# Designing a minibinder for a NifX family protein

The target is a putative Fe-Mo cluster-binding NifX family protein from Parvibacter caecicola, possibly a single domain of it.

Target sequence: MKIAVACEGGGVVSSKPGHCSSFVCYTVDKGIVTDCRNLPVFDNTPQKAAGILKALGLDALIAAGIDDELSQDLSDGQIEVVLRDGGAVREELEDYLNCLMSGEEEDYLD

Starting binder, 76 residues: GIKIKEISKKDPDYSPLINSKWFKKYVEKDNIEIYYFPEINTYYAYDKKGDYVYFIETDKELSKKEAYDIAKSAIN

Here is the predicted structure of the unmutated complex.
Amino acid sequence: MKIAVACEGGGVVSSKPGHCSSFVCYTVDKGIVTDCRNLPVFDNTPQKAAGILKALGLDALIAAGIDDELSQDLSDGQIEVVLRDGGAVREELEDYLNCLMSGEEEDYLD
Amino acid sequence: GIKIKEISKKDPDYSPLINSKWFKKYVEKDNIEIYYFPEINTYYAYDKKGDYVYFIETDKELSKKEAYDIAKSAIN
Repeated sequence: MKIAVACEGGGVVSSKPGHCSSFVCYTVDKGIVTDCRNLPVFDNTPQKAAGILKALGLDALIAAGIDDELSQDLSDGQIEVVLRDGGAVREELEDYLNCLMSGEEEDYLD
Repeated sequence: GIKIKEISKKDPDYSPLINSKWFKKYVEKDNIEIYYFPEINTYYAYDKKGDYVYFIETDKELSKKEAYDIAKSAIN
């Protein structure tokens, strides 16, 4: 699966994917990150962000916020918008992956 | 125009280009490799011996010669 995290510099999840500085793009196979690419976005706008995210062929976008129009545009393109607390990009990705795996394997607490 | 972002290979946000489904090899000449993602007019370039990678966004697709010349200039 392919997941991006909206990034606001310094590895921090952005609340404004239409104006963020980069997307950290992940390829995940069976819960394992097999590729990670920090893709800078020059002169970002909501329209440019939507175009880039669709061109990436994402399954999901992780962000700390999103405007309704961009959210709808991505959902129409079959991209799930996953809202998380602002924080470190890698931590929020891992938390999301853990949530997906918990739905299938149960939480074993060890 | 042309926009260029330099990223150190020691930057915590750097990751190597491994099995990328987005960037495809475009030019390999001397120690310079250039990959291209056409849908967003963006090139990923680096010198195999260098410590940096470069994202180069353009308005139009570059010829292979143009891409090489720009990448070489950015690395120097």

The site on the target includes a strand carrying Asp35, Arg37, Asn38, Leu39 and Pro40, the following loop with Phe42 and Asp43, and a helical face bearing Lys48, Ile52, Ala55 and Leu56. Every structure and binding effect here is computed, not measured.

Each candidate mutates the binder and is compared with the parent sequence, the best design so far.

## Candidate 1

Q: Is the Ile7Tyr, Leu17Gln, Ile18Lys, Phe55Ser variant a stronger binder than the parent sequence?

A: No, it is predicted to be weaker, and its pose is uncertain. In the parent, strand residue Phe55 rests on target Leu39 and Pro40, and loop residue Leu17 on target Arg37, while Ile7 and Ile18 contribute little contact. Small, polar serine may leave that greasy patch uncovered, though the mutations cannot be separated.

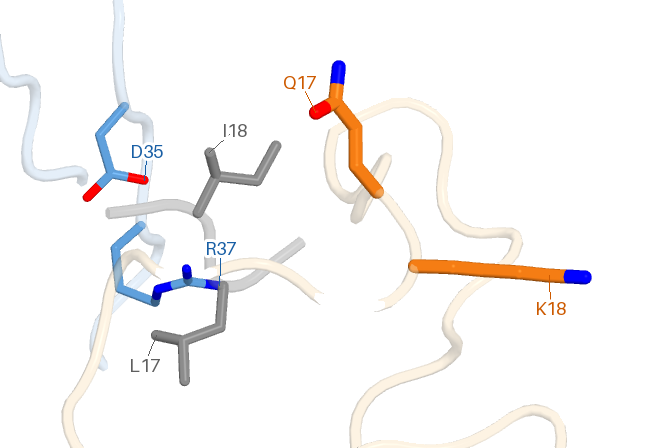
Leu17Gln and Ile18Lys overlaid on the parent pose near target Asp35 and Arg37, with old side chains gray, new ones orange and target residues blue. Here and below, any dashes link polar atoms that lie close in one sampled model; the text follows the consensus of the predictions, so the two can differ.

## Candidate 2

Q: Is the Lys3Arg, Phe37Ile variant expected to keep, gain or lose binding?

A: It is likely to lose binding, with no dependable pose. The parent's Lys3, on the first strand, touches target Phe42 and forms a salt bridge with target Asp43. Its Phe37, on the third, lies against target Ala55 and Leu56. Arginine keeps the charge, so suspicion leans toward the lost ring.

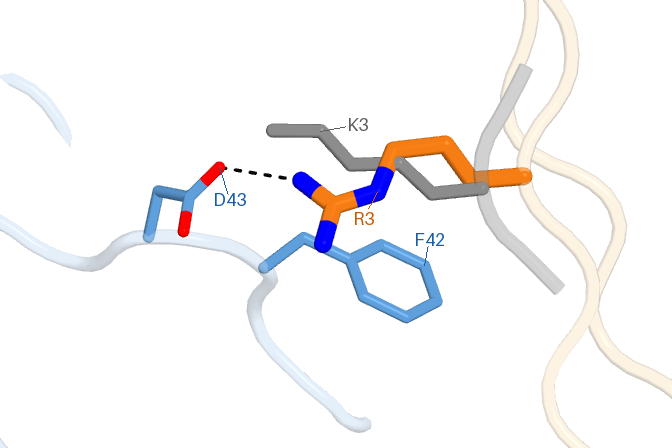
Lys3Arg beside target Phe42 and Asp43.

## Candidate 3

Q: What is your best estimate: do Lys21Gln and Trp22Tyr strengthen, weaken or preserve binding?

A: They roughly preserve it, by this estimate, and the parent stays. Tyrosine retains loop residue Trp22's packing and backbone-directed hydrogen bond at target Leu56, but not its packing on target Lys2 and Cys25. Gln21 hydrogen-bonds to that lysine, which Lys21 only grazed, so gains and losses may cancel.

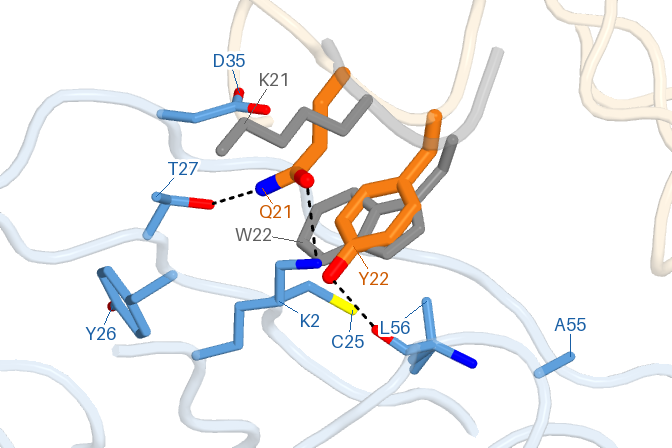
Trp22Tyr and Lys21Gln near target Lys2, Cys25 and Leu56.

## Candidate 4

Q: Are Ser15Trp and Phe55Leu tolerated without loss of affinity?

A: No, predicted affinity falls and the placement is unreliable. The parent's Ser15 sits against target Cys36, with its backbone bonded to target Arg37. Tryptophan may crowd this loop, and leucine may cover target Leu39 and Pro40 less well than a flat ring.

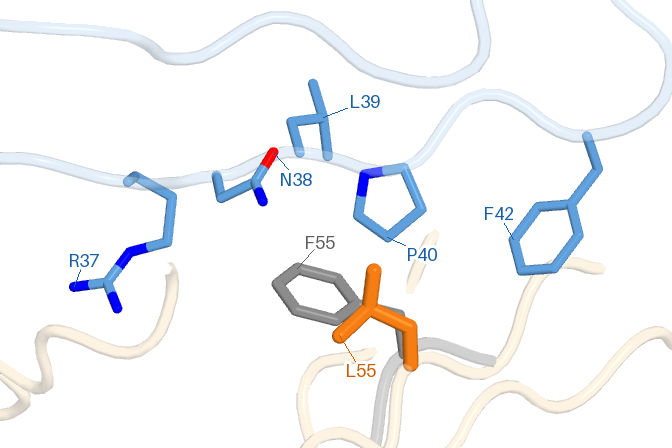
Phe55Leu overlaid on the parent pose near target Leu39, Pro40 and Phe42.

## Candidate 5

Q: Does the Lys21Leu, Phe37Trp variant bind more strongly than the parent sequence?

A: No, it is predicted to be far weaker, without a trustworthy pose. Since Lys21 hardly reaches the target, a plausible culprit is tryptophan being too bulky for Phe37's place against target Ala55 and Leu56.

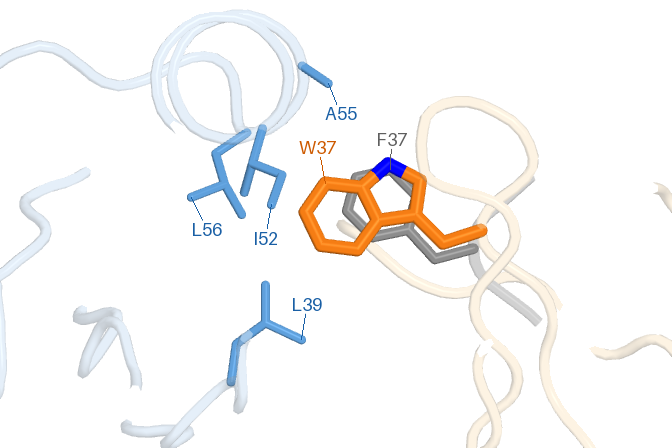
Phe37Trp beside target Ile52, Ala55 and Leu56.

## Candidate 6

Q: Should we expect Ile7Tyr, Asp13Thr, Ile18Val and Phe55Met to keep, gain or lose binding?

A: A large loss is likely, and the pose is unresolved. Of these parent residues, only Phe55 packs firmly on the target. Flexible methionine may be a poor substitute for its ring, but the other mutations could contribute.

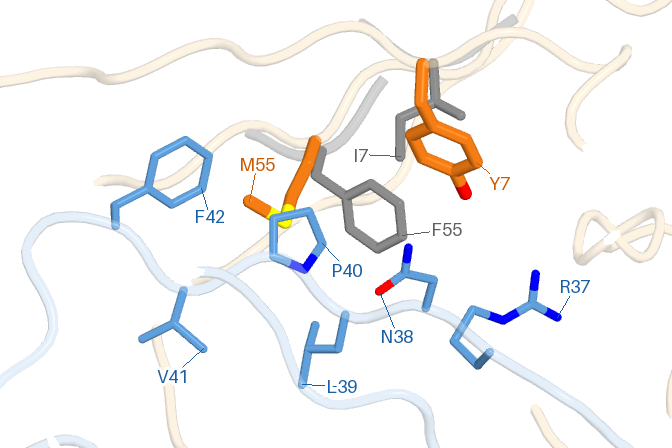
Phe55Met and Ile7Tyr overlaid on the parent pose near target Leu39, Pro40 and Phe42.

## Candidate 7

Q: Would you estimate that Pro16Asp and Phe23Trp strengthen, weaken or preserve binding?

A: They weaken it greatly, by this estimate, leaving the pose in doubt. In the parent's loop, the Pro16 backbone bonds to target Arg37 and Phe23 touches target Leu39. Removing proline could loosen the loop, while the larger ring may not fit.

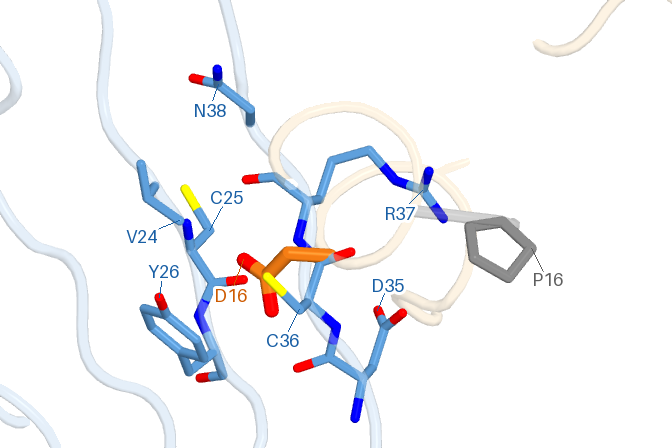
Pro16Asp overlaid on the parent pose near target Cys36, Arg37 and Asn38.

## Candidate 8

Q: Are Lys5Tyr and Asp13Thr tolerated without loss of affinity?

A: Yes, and predicted affinity even improves, so both enter the parent sequence. Lys5 lay across target Pro40 and Phe42; tyrosine packs on that phenylalanine and hydrogen-bonds to target Asp43, a good use of a ring with a polar tip. Thr13 makes a backbone bond to target Asn38, which Asp13 merely brushed. The pose shifts, bringing binder Ile7 onto target Pro40 and Phe42 while binder Lys3 loses its packing and salt bridge.

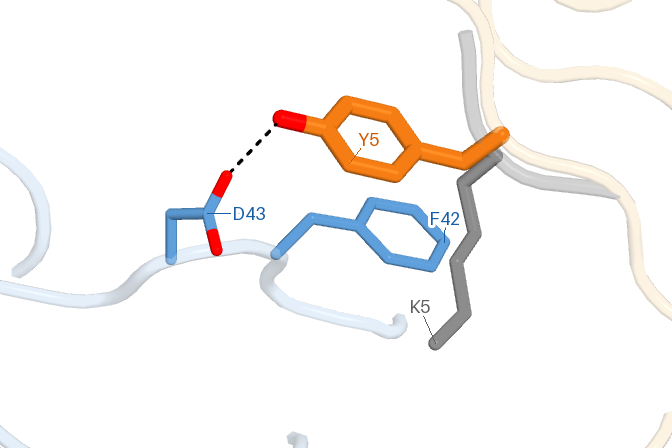
Lys5Tyr beside target Phe42 and Asp43, with the old binder overlaid on the new pose.

## Candidate 9

Q: Is the Leu17Gln, Lys21Pro variant a stronger binder than the parent sequence?

A: Yes, it is predicted to be stronger, and both mutations carry forward. Leu17 now makes only glancing contact, whereas glutamine's amide bonds to the backbone of target Asn38. Proline removes a positive charge close to target Lys2 and may stiffen the loop, where binder Asn19 and Ser20 now engage target Arg37. Leu17Gln also appeared in candidate 1, so context evidently matters.

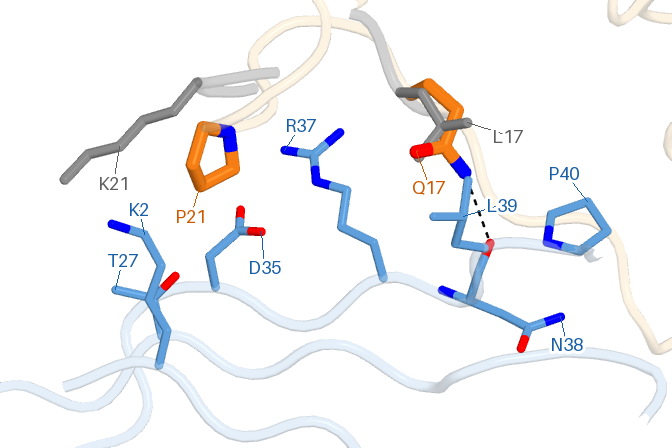
Leu17Gln and Lys21Pro near target Lys2, Arg37 and Asn38.

## Candidate 10

Q: Is the Ser15Ala, Asn19Leu variant expected to keep, gain or lose binding?

A: It is likely to lose a great deal. Ser15 bonded to the backbone of target Asn38, and the Asn19 backbone to target Arg37; neither replacement holds a steady contact. Binder Pro16, Gln17 and Ile18 lose their hydrogen bonds too, suggesting that the loop works as a unit.

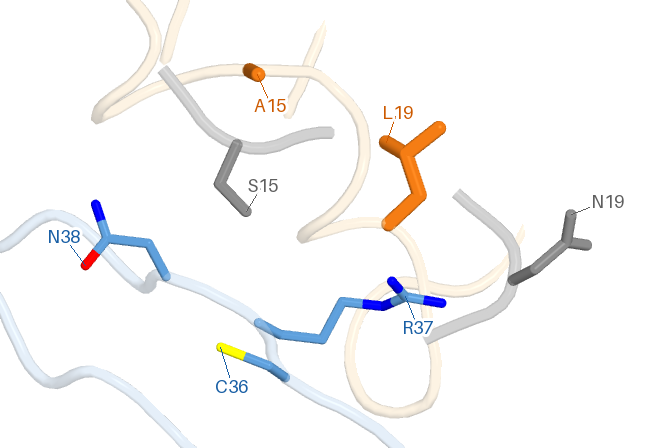
Ser15Ala and Asn19Leu near target Cys36, Arg37 and Asn38.

## Candidate 11

Q: By your best estimate, do Gln17His and Ile40Val strengthen, weaken or preserve binding?

A: They weaken it sharply, by this estimate. Histidine leans on target Arg37 instead of making glutamine's bond to target Asn38. Valine, like loop residue Ile40, still touches target Ile52, but binder Trp22 loses its bond to target Leu56. The missing hydrogen bonds may explain the drop.

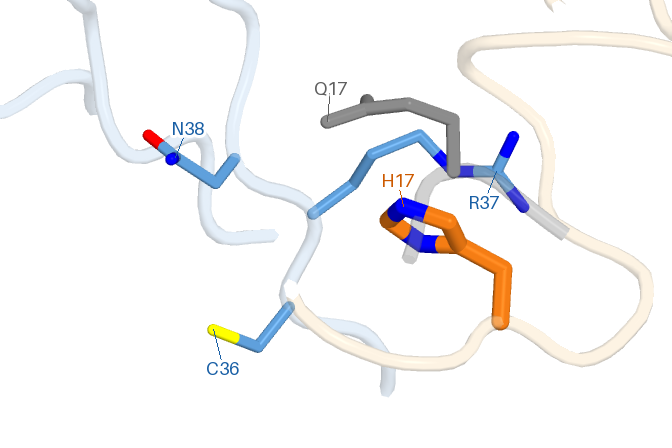
Gln17His near target Arg37 and Asn38, with the old binder overlaid on the new pose.

## Candidate 12

Q: Can the binder take Gln17Leu, Pro21Asp, Phe55Met and Glu57Asp without loss of affinity?

A: No, predicted affinity drops steeply, and no reliable pose emerges. Leucine cannot make Gln17's side-chain hydrogen bond, and the proline and the ring both go. Shorter aspartate may also struggle to maintain strand residue Glu57's salt bridge with target Lys48.

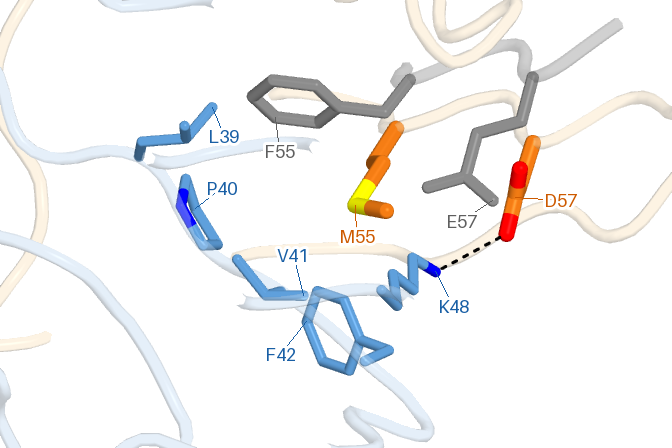
Phe55Met and Glu57Asp near target Pro40, Phe42 and Lys48.

## Candidate 13

Q: Does the Pro21Ala, Phe55Met variant bind more strongly than the parent sequence?

A: No, it is predicted to be much weaker. Methionine still meets target Pro40 and Phe42, and alanine skims the target as proline did. Binder Asn19 loses its backbone bond to target Arg37, hinting at a looser loop, but the contacts hardly explain so large a loss.

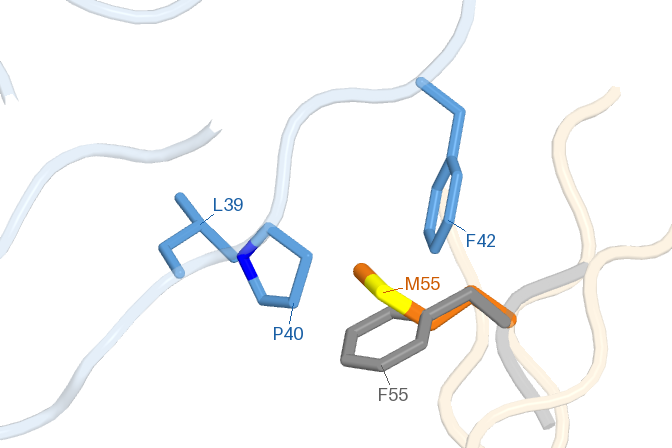
Phe55Met beside target Leu39, Pro40 and Phe42.

## Candidate 14

Q: Should we expect Ile7Leu, Ser15Gly, Ile18Val and Phe55Tyr to keep, gain or lose binding?

A: A gain is likely, and all four join the parent sequence. Leu7 and Tyr55 preserve packing on target Pro40 and Phe42, and Val18 keeps the backbone bond to target Arg37. Glycine gives up serine's hydrogen bond, yet binder Pro12 gains a backbone bond to target Asn38 and binder Thr13 reaches target Ser21. Glycine may let the loop settle closer, though no mutation earns the credit alone.

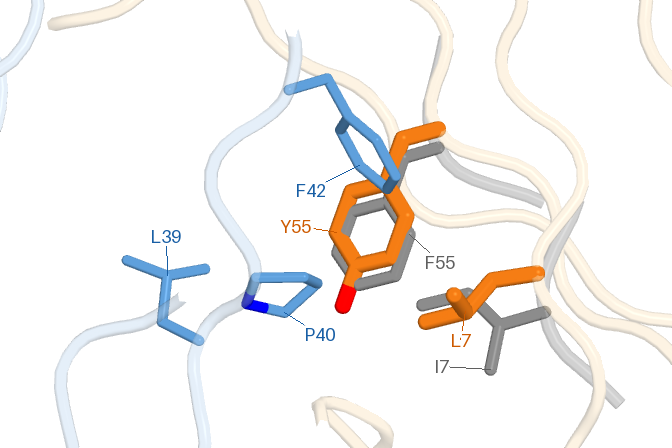
Phe55Tyr and Ile7Leu beside target Leu39, Pro40 and Phe42.

## Candidate 15

Q: Would you estimate that Tyr5Trp and Pro16Tyr strengthen, weaken or preserve binding?

A: They weaken it considerably, by this estimate. Tryptophan packs on target Asn38, Pro40 and Phe42 but lacks tyrosine's bond to target Asp43. Position 16 moves its backbone bond from target Arg37 to target Cys36. The pose shifts, and binder Leu7 and Pro12 lose their contacts, which binder Lys3's restored salt bridge apparently cannot offset.

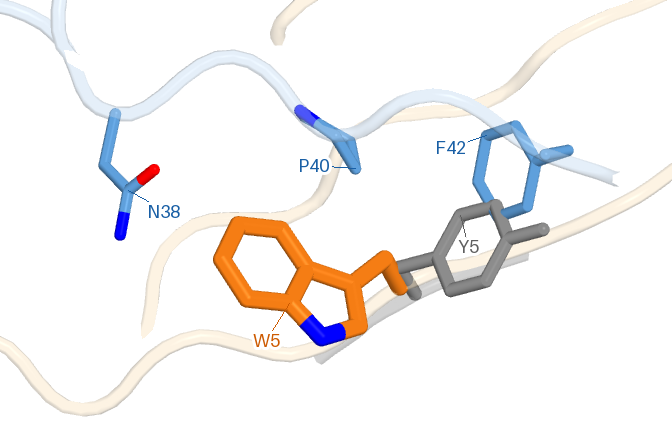
Tyr5Trp near target Asn38, Pro40 and Phe42, with the old binder overlaid on the new pose.

## Candidate 16

Q: Are Pro12Asn and Tyr55Phe tolerated without loss of affinity?

A: No, much of the predicted affinity is lost. Phenylalanine packs on the same target residues as tyrosine. Asn12, however, lacks proline's backbone bond to target Asn38, and binder Thr13 leaves target Ser21 and Ser22. This points, without proof, to proline shaping the loop.

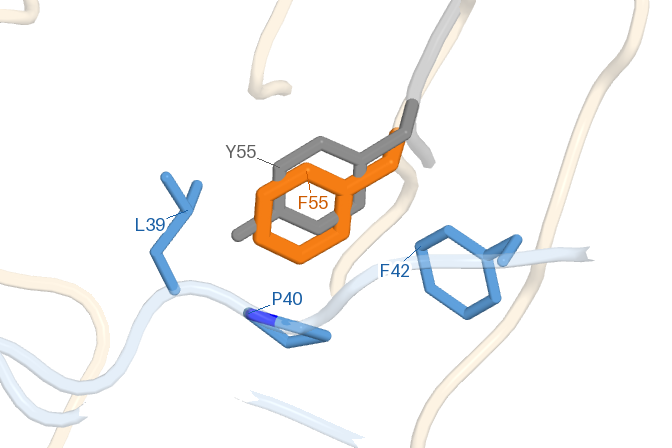
Tyr55Phe beside target Leu39, Pro40 and Phe42.

## Candidate 17

Q: Is the Tyr5Leu, Pro21Arg variant a stronger binder than the parent sequence?

A: No, it is predicted to be far weaker. Leucine touches target Pro40 and Phe42 but has no hydroxyl for target Asp43. Arginine trades Pro21's current packing on target Asp35 and Arg37 for contact with target Lys2, a potentially unfavorable like-charge neighbor. The pose shifts, again detaching binder Leu7.

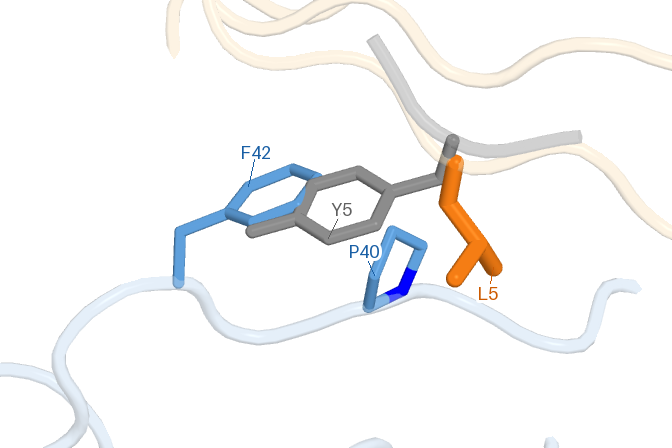
Tyr5Leu near target Pro40 and Phe42, with the old binder overlaid on the new pose.

## Candidate 18

Q: Is the Tyr5Lys, Pro12Val variant expected to keep, gain or lose binding?

A: It is likely to lose heavily. Lysine touches target Phe42 without taking over tyrosine's bond to target Asp43, which pairs with binder Lys3 in the shifted pose. Valine loses proline's backbone bond to target Asn38, and binder Thr13 again leaves the target serines. Both changes plausibly contribute.

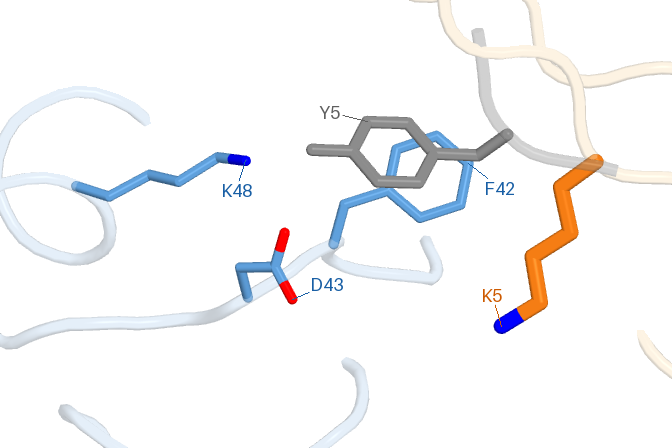
Tyr5Lys near target Phe42, Asp43 and Lys48.

## Candidate 19

Q: What is your best estimate: do Pro12Ala, Thr13Ser, Tyr55Ile and Glu57Leu strengthen, weaken or preserve binding?

A: They weaken it greatly, by this estimate, and the pose is uncertain. The loop loses a proline and the methyl of Thr13, a residue nestled against target Ser21, Ser22 and Pro40. The strand loses its ring at position 55 and the charge paired with target Lys48. Any of these could matter.

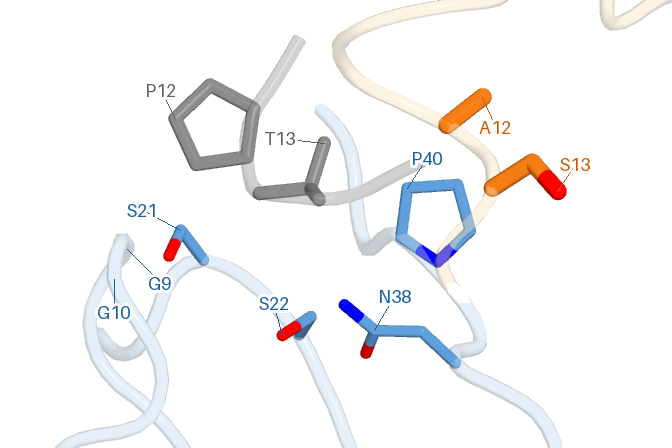
Thr13Ser and Pro12Ala overlaid on the parent pose near target Ser21, Ser22, Asn38 and Pro40.

## What the target wants

The best design is candidate 14, predicted to bind far better than the start, with a confidently modelled interface. It carries Lys5Tyr, Ile7Leu, Asp13Thr, Ser15Gly, Leu17Gln, Ile18Val, Lys21Pro and Phe55Tyr.

Final sequence: GIKIYELSKKDPTYGPQVNSPWFKKYVEKDNIEIYYFPEINTYYAYDKKGDYVYYIETDKELSKKEAYDIAKSAIN

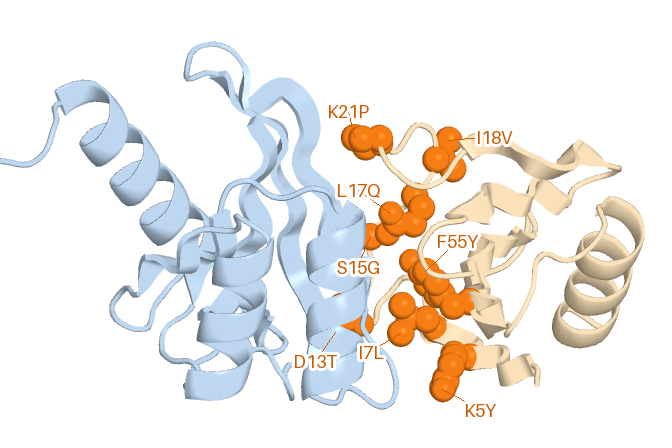
The final complex, with the target pale blue, the binder pale orange and side chains changed from the start as orange spheres.

Since mutations always come in groups, each preference is an inference. Around target Pro40 and Phe42, the predictions favor an aliphatic side chain at binder position 7, an aromatic ring at 55, and tyrosine at 5, whose hydroxyl can reach target Asp43.

Along target Arg37 and Asn38, they favor a loop rich in backbone hydrogen bonds, with prolines at binder positions 12, 16 and 21, threonine at 13, glycine or serine at 15, and glutamine at 17. On the target's helical face, they favor keeping binder Trp22 (or perhaps tyrosine) and Phe37 against target Leu56, binder Ile40 against target Ile52, and binder Glu57 opposite target Lys48.

The changes to avoid, on these predictions, are removing the ring at binder position 55, resizing Phe37, replacing Tyr5 or the loop prolines, and placing positive charge beside target Lys2.